User: The target is the bacterial small ribosomal subunit protein uS8, with this sequence: MMTDPISDMLTRIRNGNLVYKEYVDVPYSKMKEEILKVLKEEKYIKDYECVTEDKRKLLRVYLLYLPGKRRVINEIKRISTPGRRIYVDKKNIPVVKEGYGIAVLTTSKGIMSNKKAKEIGIGGEVLFYIW

The starting minibinder is: NEEEEEEELSKLSKEELEDIAINMMSYVYRVILIVEDAGGDPEEAKEILEALEEILKELKNEDNPEKIVKLLLRGRRLMRKLEKIVEKWAKEQQ

Structure prediction before any mutation:
Amino acid sequence: MMTDPISDMLTRIRNGNLVYKEYVDVPYSKMKEEILKVLKEEKYIKDYECVTEDKRKLLRVYLLYLPGKRRVINEIKRISTPGRRIYVDKKNIPVVKEGYGIAVLTTSKGIMSNKKAKEIGIGGEVLFYIW
Amino acid sequence: NEEEEEEELSKLSKEELEDIAINMMSYVYRVILIVEDAGGDPEEAKEILEALEEILKELKNEDNPEKIVKLLLRGRRLMRKLEKIVEKWAKEQQ
Repeated sequence: MMTDPISDMLTRIRNGNLVYKEYVDVPYSKMKEEILKVLKEEKYIKDYECVTEDKRKLLRVYLLYLPGKRRVINEIKRISTPGRRIYVDKKNIPVVKEGYGIAVLTTSKGIMSNKKAKEIGIGGEVLFYIW
Repeated sequence: NEEEEEEELSKLSKEELEDIAINMMSYVYRVILIVEDAGGDPEEAKEILEALEEILKELKNEDNPEKIVKLLLRGRRLMRKLEKIVEKWAKEQQ
């Protein structure tokens, strides 16, 4: 039984990034797909797609690198976990790495970046930082 | 206020200052990709990325703390220039 599926996905991305994999596969969920959509829009990943292998639905996450084997993702930090949920209101939306990174939040209007949440004026649960 | 920035940067190790420069470059690269996807002209941001790459190279080979901090201040000026470029692109998208 997996106790934190979001941490599992983030760990697979982190590990693949460290060894310059072209992609990593994670078990499918709608929440993971919505998170990956935000990461693609923010250009932390190249792309993602839903694939089926052996009747199992997977998300294939294509990783993104700068020329010269430099990393786009420098760090991923899990904030809210099943054992300890972290919520912020619209006045306390975090700024990550002086604005060079982002936070990904779950809100009443969907999964979005800290920048989008601030623009809309809503708070939510802070899932993780990435920079 | 660059005087406040210089004082703050002077308290950091060379390794911490290198990390800041690396994060600047990663951010600029993401901006370049976002602008390209939107059909914009990324050339000014590409010039900033090249300048930051040179700053990081100089920083890795420099041991004088005062010179290291000045390299980071040049990086911060480049990031402020990028902010203006991003604001211009954001207005063009409206």

Everything said here about structure and binding comes from computational prediction, not measurement.

What happens with lysine in place of the binder's Glu8 and isoleucine in place of its Glu18?

Advisor: Neither glutamate has a steady contact with the target. The variant comes out level in the prediction, so the starting design remains the parent sequence. The new residues find no steady partner either, though binder Arg76 gains a hydrogen bond to target Tyr100.

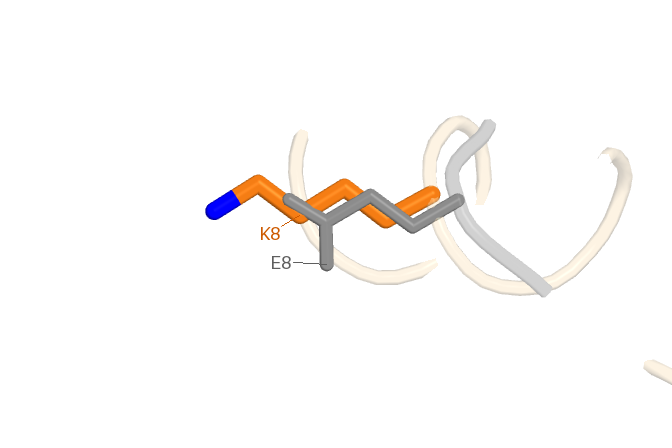
Lysine in place of Glu8, with the old side chain gray and the new orange; target residues, blue in other close-ups, are too distant to appear. The close-ups each come from a single predicted structure, whose polar contacts are dashed; the text follows the consensus of the predictions, so the two can differ.

User: What about isoleucine in place of Met25 and leucine in place of Glu53?

Advisor: Met25, on binder helix 2, grazes target Leu66, while Glu53, on helix 3, forms a salt bridge with target Arg70. This variant comes out ahead in the prediction and becomes the parent sequence. Ile25 still grazes Leu66, Leu53 rests against Arg70, and binder Asp19 loses its salt bridge to target Lys97. Leucine may suit the arginine's hydrocarbon stem, but either substitution could be responsible.

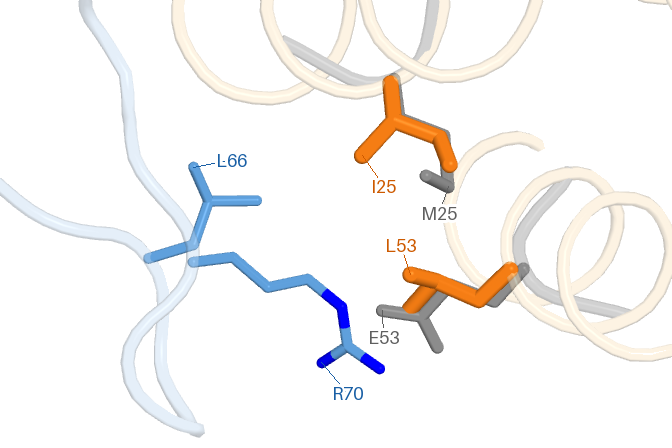
Leucine in place of Glu53 and isoleucine in place of Met25, with target Leu66 and Arg70.

User: And valine in place of Tyr27, with methionine in place of Arg30?

Advisor: Both sit on helix 2. Tyr27 lies against target Tyr100. Arg30 forms a salt bridge with target Glu42, hydrogen-bonds to Tyr44 and the backbones of Glu42 and Tyr100, and presses against Lys43, Tyr44 and Val72. The variant comes out far behind in the prediction, with no reliable placement on the target. Methionine cannot reproduce arginine's polar network, a likely cause, though losing the ring may also matter.

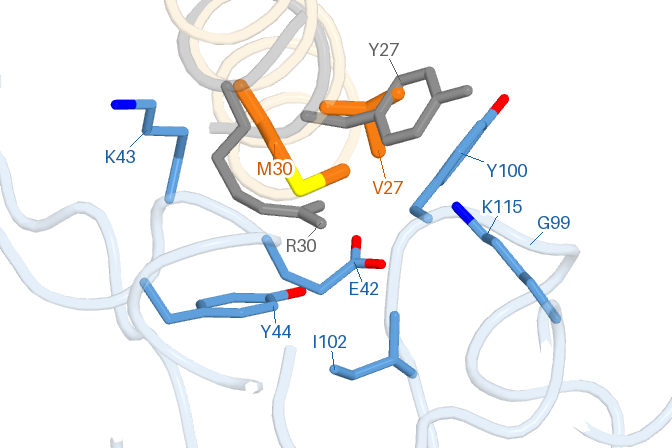
Methionine in place of Arg30 and valine in place of Tyr27, overlaid on the parent's pose near target Glu42, Tyr44 and Tyr100.

User: How does asparagine in place of Ile22 fare with isoleucine in place of Arg76?

Advisor: Ile22, on helix 2, brushes target Asn74, and Arg76, on helix 4, forms a salt bridge with target Glu98. In the prediction, the pair comes out about even. Asn22 skims target Arg70 and Asn74, while Ile76 has no steady partner. Binder Ser26 gains a hydrogen bond to the backbone of target Val72, and binder Asp37 stops packing against target Lys43. The Arg76 bridge seems dispensable here.

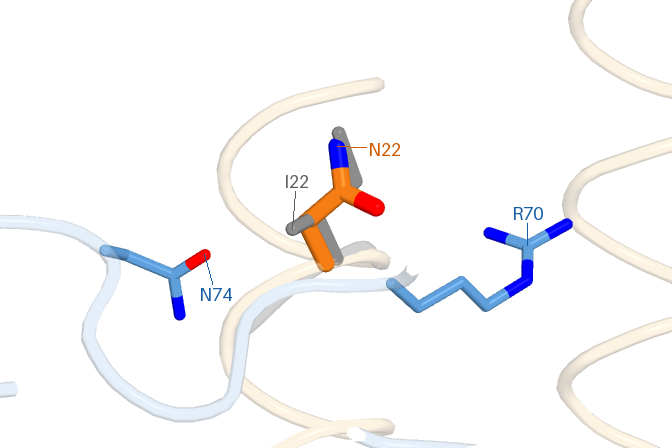
Asparagine in place of Ile22, with target Arg70 and Asn74.

User: What of leucine in place of Tyr27 and tyrosine in place of Arg76?

Advisor: Tyr27 meets target Tyr100, and Arg76 pairs with target Glu98. The variant comes out well behind in the prediction and has no dependable pose. Leucine may fit Tyr100 less well than a flat ring does, but the two effects cannot be separated.

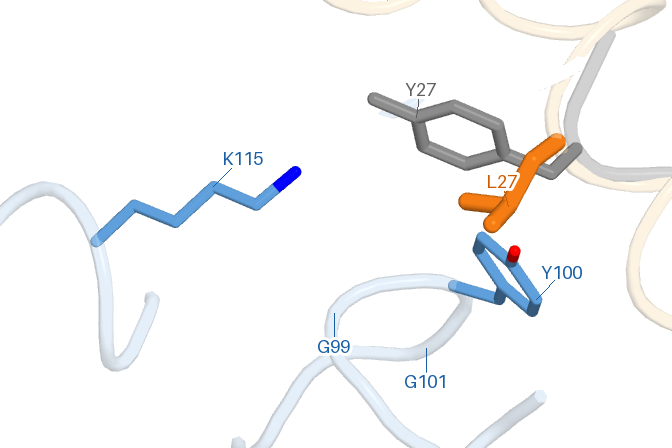
Leucine in place of Tyr27, overlaid on the parent's pose near target Gly99, Tyr100 and Gly101.

User: Suppose the binder has threonine in place of Ser26 and tryptophan in place of Arg30?

Advisor: Ser26 hydrogen-bonds to target Asn74 and the backbone of Arg71, a helical turn from Arg30 and its network. This pair comes out far behind in the prediction, leaving the binder's position uncertain. Threonine's extra methyl could crowd the target loop, and tryptophan is bulky and uncharged, so both are plausible causes.

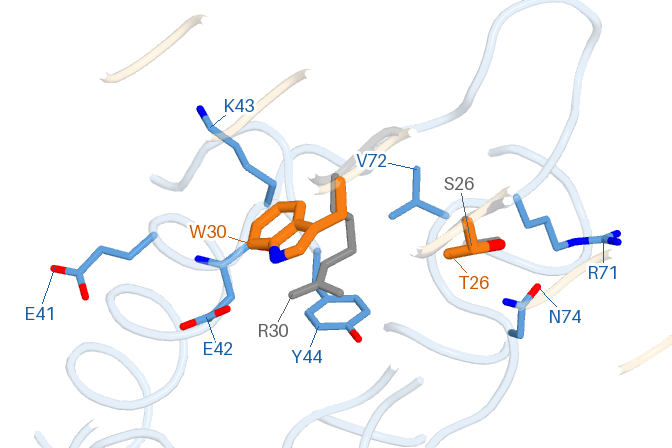
Tryptophan in place of Arg30 and threonine in place of Ser26, overlaid on the parent's pose near target Glu42, Tyr44, Arg71 and Asn74.

User: What about alanine in place of Leu33 and glutamate in place of Met79?

Advisor: Leu33 nestles against target Lys43 and Leu64, while Met79 reaches target Tyr100 from helix 4. By a wide margin, the variant comes out behind in the prediction, and no trustworthy complex emerges. Shrinking one nonpolar side chain and charging the other probably removes useful packing, though their shares are unknown.

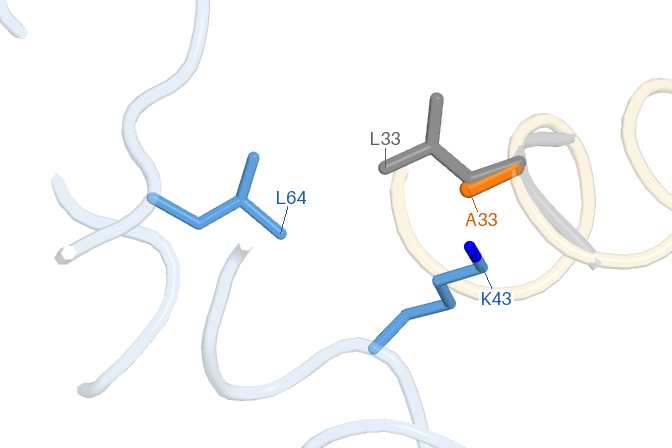
Alanine in place of Leu33, overlaid on the parent's pose near target Lys43 and Leu64.

User: And isoleucine in place of Ser26, with phenylalanine in place of Arg76?

Advisor: Ser26 hydrogen-bonds to target Arg71 and Asn74, and Arg76 bridges to target Glu98. The variant comes out far behind in the prediction. Ile26 leans on target Val72, and Phe76 makes no lasting contact. Binder Asn23, Tyr29 and Leu33 lose their respective contacts with target Asn74, Val72 and Leu64, although binder Ile34 picks up target Glu42. A larger residue without serine's hydroxyl may shift the helix, but Phe76 could contribute too.

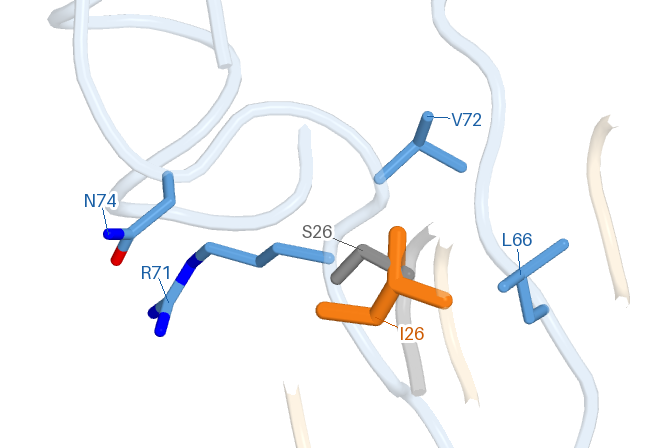
Isoleucine in place of Ser26, with target Leu66, Arg71, Val72 and Asn74.

User: What follows from glutamine in place of Met24 and methionine in place of Arg30?

Advisor: Met24 touches target Tyr100, whose backbone Arg30 links to target Glu42 and Tyr44. In the prediction this variant comes out a long way behind, without a settled pose. Methionine at position 30 has now fared poorly alongside different substitutions, which suggests the missing arginine matters without clearing Gln24.

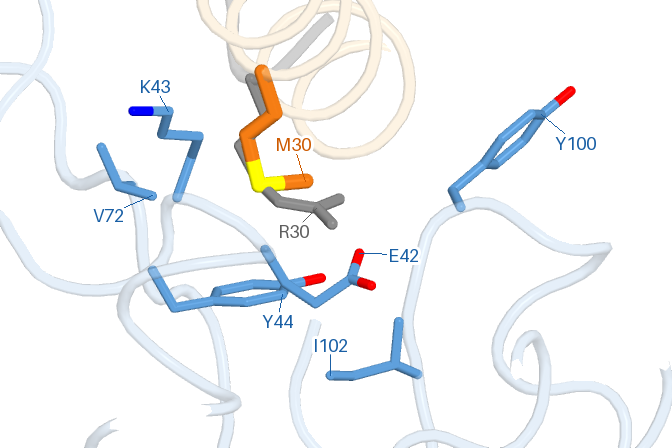
Methionine in place of Arg30, with target Glu42, Tyr44, Val72 and Tyr100.

User: How about aspartate in place of Tyr27 and histidine in place of Arg76?

Advisor: The old residues contact target Tyr100 and Glu98, respectively. The variant comes out far behind in the prediction and cannot be placed reliably. A short, charged aspartate is probably a poor partner for Tyr100's ring, and histidine, mostly neutral, is unlikely to keep the salt bridge.

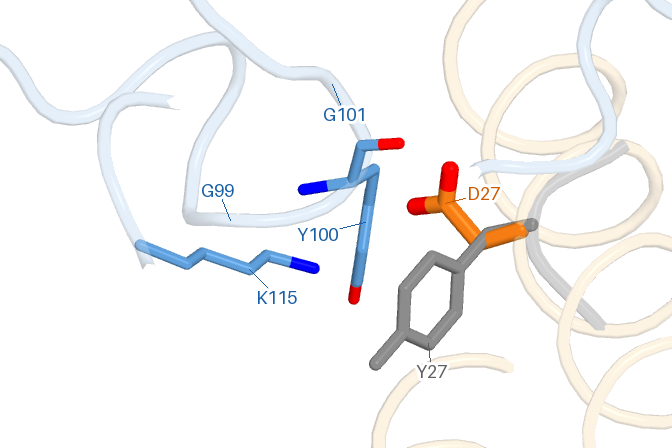
Aspartate in place of Tyr27, overlaid on the parent's pose near target Gly99, Tyr100 and Lys115.

User: What about valine in place of Arg30 and tryptophan in place of Asp37?

Advisor: Arg30 holds its network around target Glu42, while Asp37, farther along helix 2, packs and pairs charges with target Lys43. Together the substitutions come out well behind in the prediction, with no credible docking. Neither new residue can form a salt bridge, which likely suits this charged patch poorly.

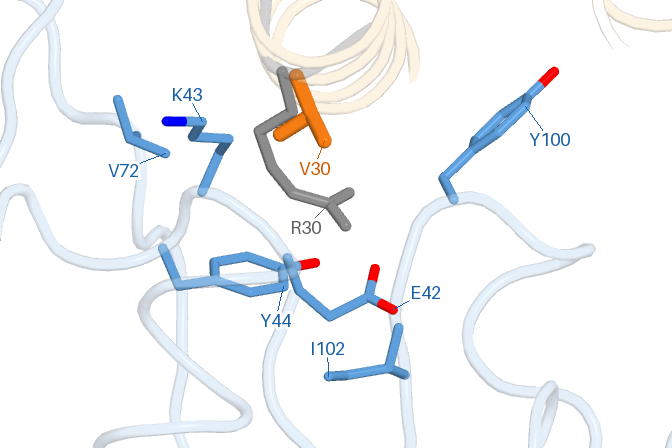
Valine in place of Arg30, overlaid on the parent's pose near target Glu42, Lys43 and Tyr44.

User: And phenylalanine in place of Tyr29, with tyrosine in place of Ile34?

Advisor: On helix 2, Tyr29 covers target Leu66, Pro67 and Val72, and Ile34 rests on target Lys43. The variant comes out level in the prediction and is not kept. Phe29 contacts target Leu64, Leu66 and Val72, while Tyr34 only grazes Lys43. The nonpolar patch apparently accepts a ring without the hydroxyl.

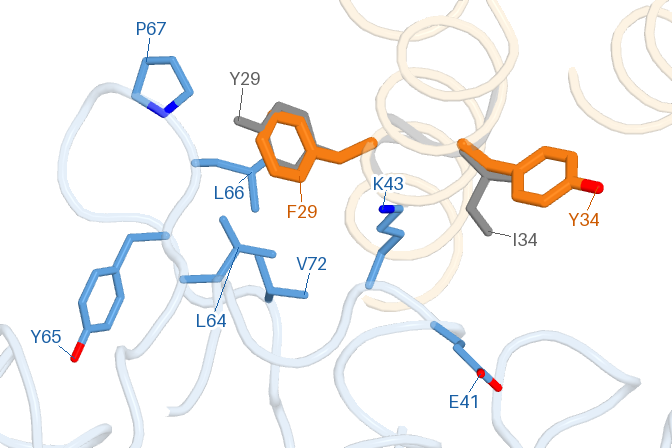
Phenylalanine in place of Tyr29 and tyrosine in place of Ile34, with target Lys43, Leu64, Leu66, Pro67 and Val72.

User: What happens with tryptophan in place of Tyr27 and glutamine in place of Arg30?

Advisor: Both old residues engage target Tyr100, and Arg30 also bridges to target Glu42. This one comes out far behind in the prediction, its pose unresolved. Glutamine can hydrogen-bond but lacks arginine's reach and charge, which may explain the result; tryptophan's bulk might add to it.

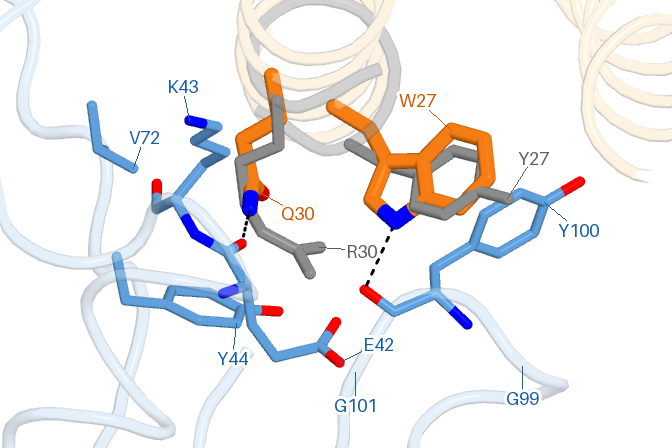
Glutamine in place of Arg30 and tryptophan in place of Tyr27, with target Glu42, Tyr44 and Tyr100.

User: What about isoleucine in place of Glu18 and lysine in place of Ile22?

Advisor: Early in helix 2, Glu18 has no steady partner and Ile22 brushes target Asn74. In the prediction the variant comes out ahead, making it the new parent sequence. Ile18 remains unengaged, and Lys22 just brushes Asn74. Binder Ser26 gains a hydrogen bond to the backbone of target Val72, and binder Asp37 loses its packing against target Lys43. Both shifts also appear in the Asn22 variant, which is level, so the contacts do not explain the gain.

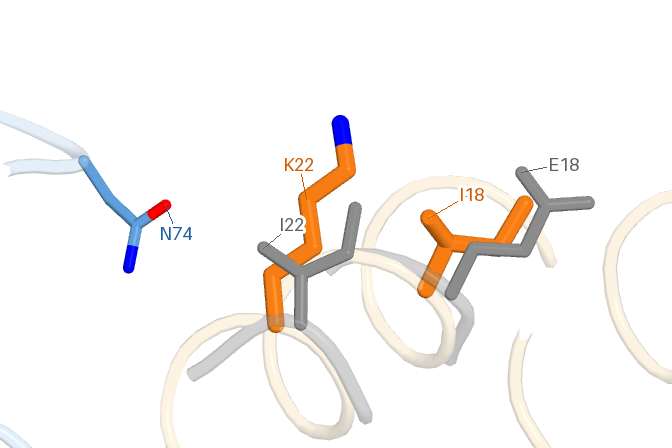
Lysine in place of Ile22 and isoleucine in place of Glu18, with target Asn74.

User: How does phenylalanine in place of Tyr27 do with tyrosine in place of Arg76?

Advisor: Tyr27 sits against target Tyr100, and Arg76 pairs with target Glu98. The combination comes out far behind in the prediction, with no convincing placement. The lost hydroxyl, the new ring at position 76, or both together could be responsible.

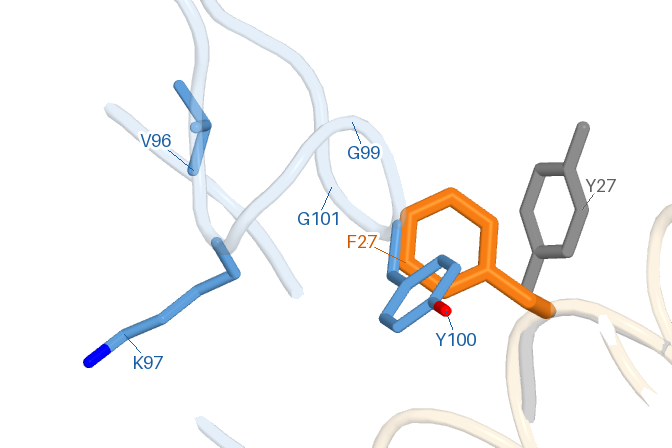
Phenylalanine in place of Tyr27, overlaid on the parent's pose near target Lys97, Gly99 and Tyr100.

User: And phenylalanine in place of Tyr27 with arginine in place of Glu83?

Advisor: Tyr27 contacts target Tyr100, whereas Glu83, on helix 4, has no regular partner. The variant comes out even in the prediction, and the parent sequence stays. Phe27 keeps the Tyr100 contact, and Arg83 finds no steady one. The hydroxyl therefore seems unnecessary, at least with Arg76 present.

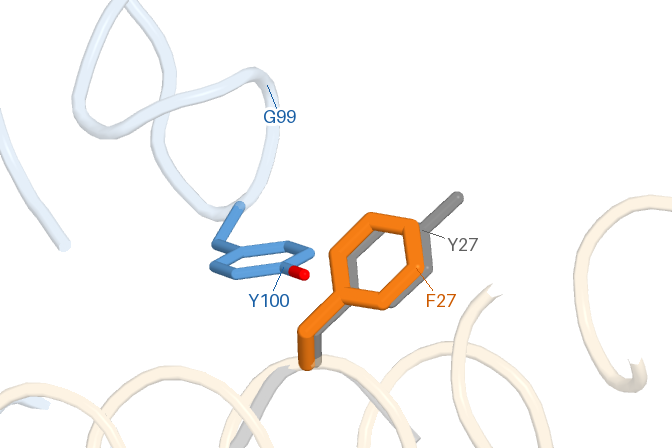
Phenylalanine in place of Tyr27, with target Gly99 and Tyr100.

User: What about glutamate in place of Asp37 and tyrosine in place of Arg76?

Advisor: The old residues form salt bridges with target Lys43 and Glu98, respectively. This variant comes out behind in the prediction. Glu37 keeps its bridge, while Tyr76 hydrogen-bonds to Glu98 and lies against it. Every variant with Tyr76 trails, which casts suspicion on it, though it is never tested alone. Since the Ile76 variant is level, the ring is a likelier problem than the lost charge.

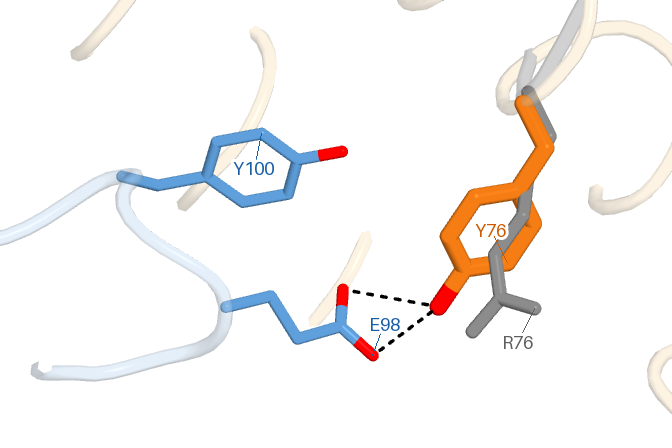
Tyrosine in place of Arg76, with target Glu98 and Tyr100.

User: Which design is best overall, and what does this target want from a binder?

Advisor: The best carries Ile18, Lys22, Ile25 and Leu53, and comes out ahead of the start in the prediction, with a confidently modelled interface: NEEEEEEELSKLSKEELIDIAKNMISYVYRVILIVEDAGGDPEEAKEILEALLEILKELKNEDNPEKIVKLLLRGRRLMRKLEKIVEKWAKEQQ

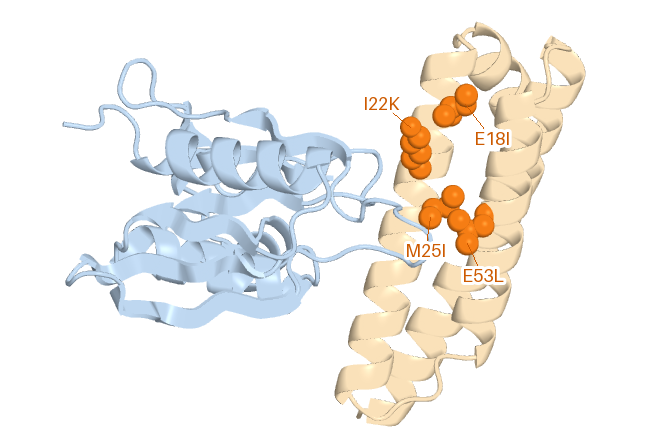
The final complex, with the target pale blue, the binder pale orange and side chains that differ from the start as orange spheres.

The predictions favor an interface carried by binder helix 2. At its center is Arg30, whose length, charge and hydrogen bonds suit target Glu42, Tyr44 and the Tyr100 backbone. Beside it they favor a small, polar Ser26 facing target Arg71, Val72 and Asn74, and tyrosine or phenylalanine at position 27, joining Met24 and Met79 around target Tyr100. A ring at position 29 and leucine at 33 cover the target's nonpolar Leu64, Leu66 and Val72, while an acidic residue at 37 meets target Lys43.

They disfavor replacing Arg30, enlarging Ser26, removing the ring at 27, putting a ring at 76, and shrinking Leu33 while charging position 79. Because all substitutions come in pairs, these preferences for individual positions remain inferences.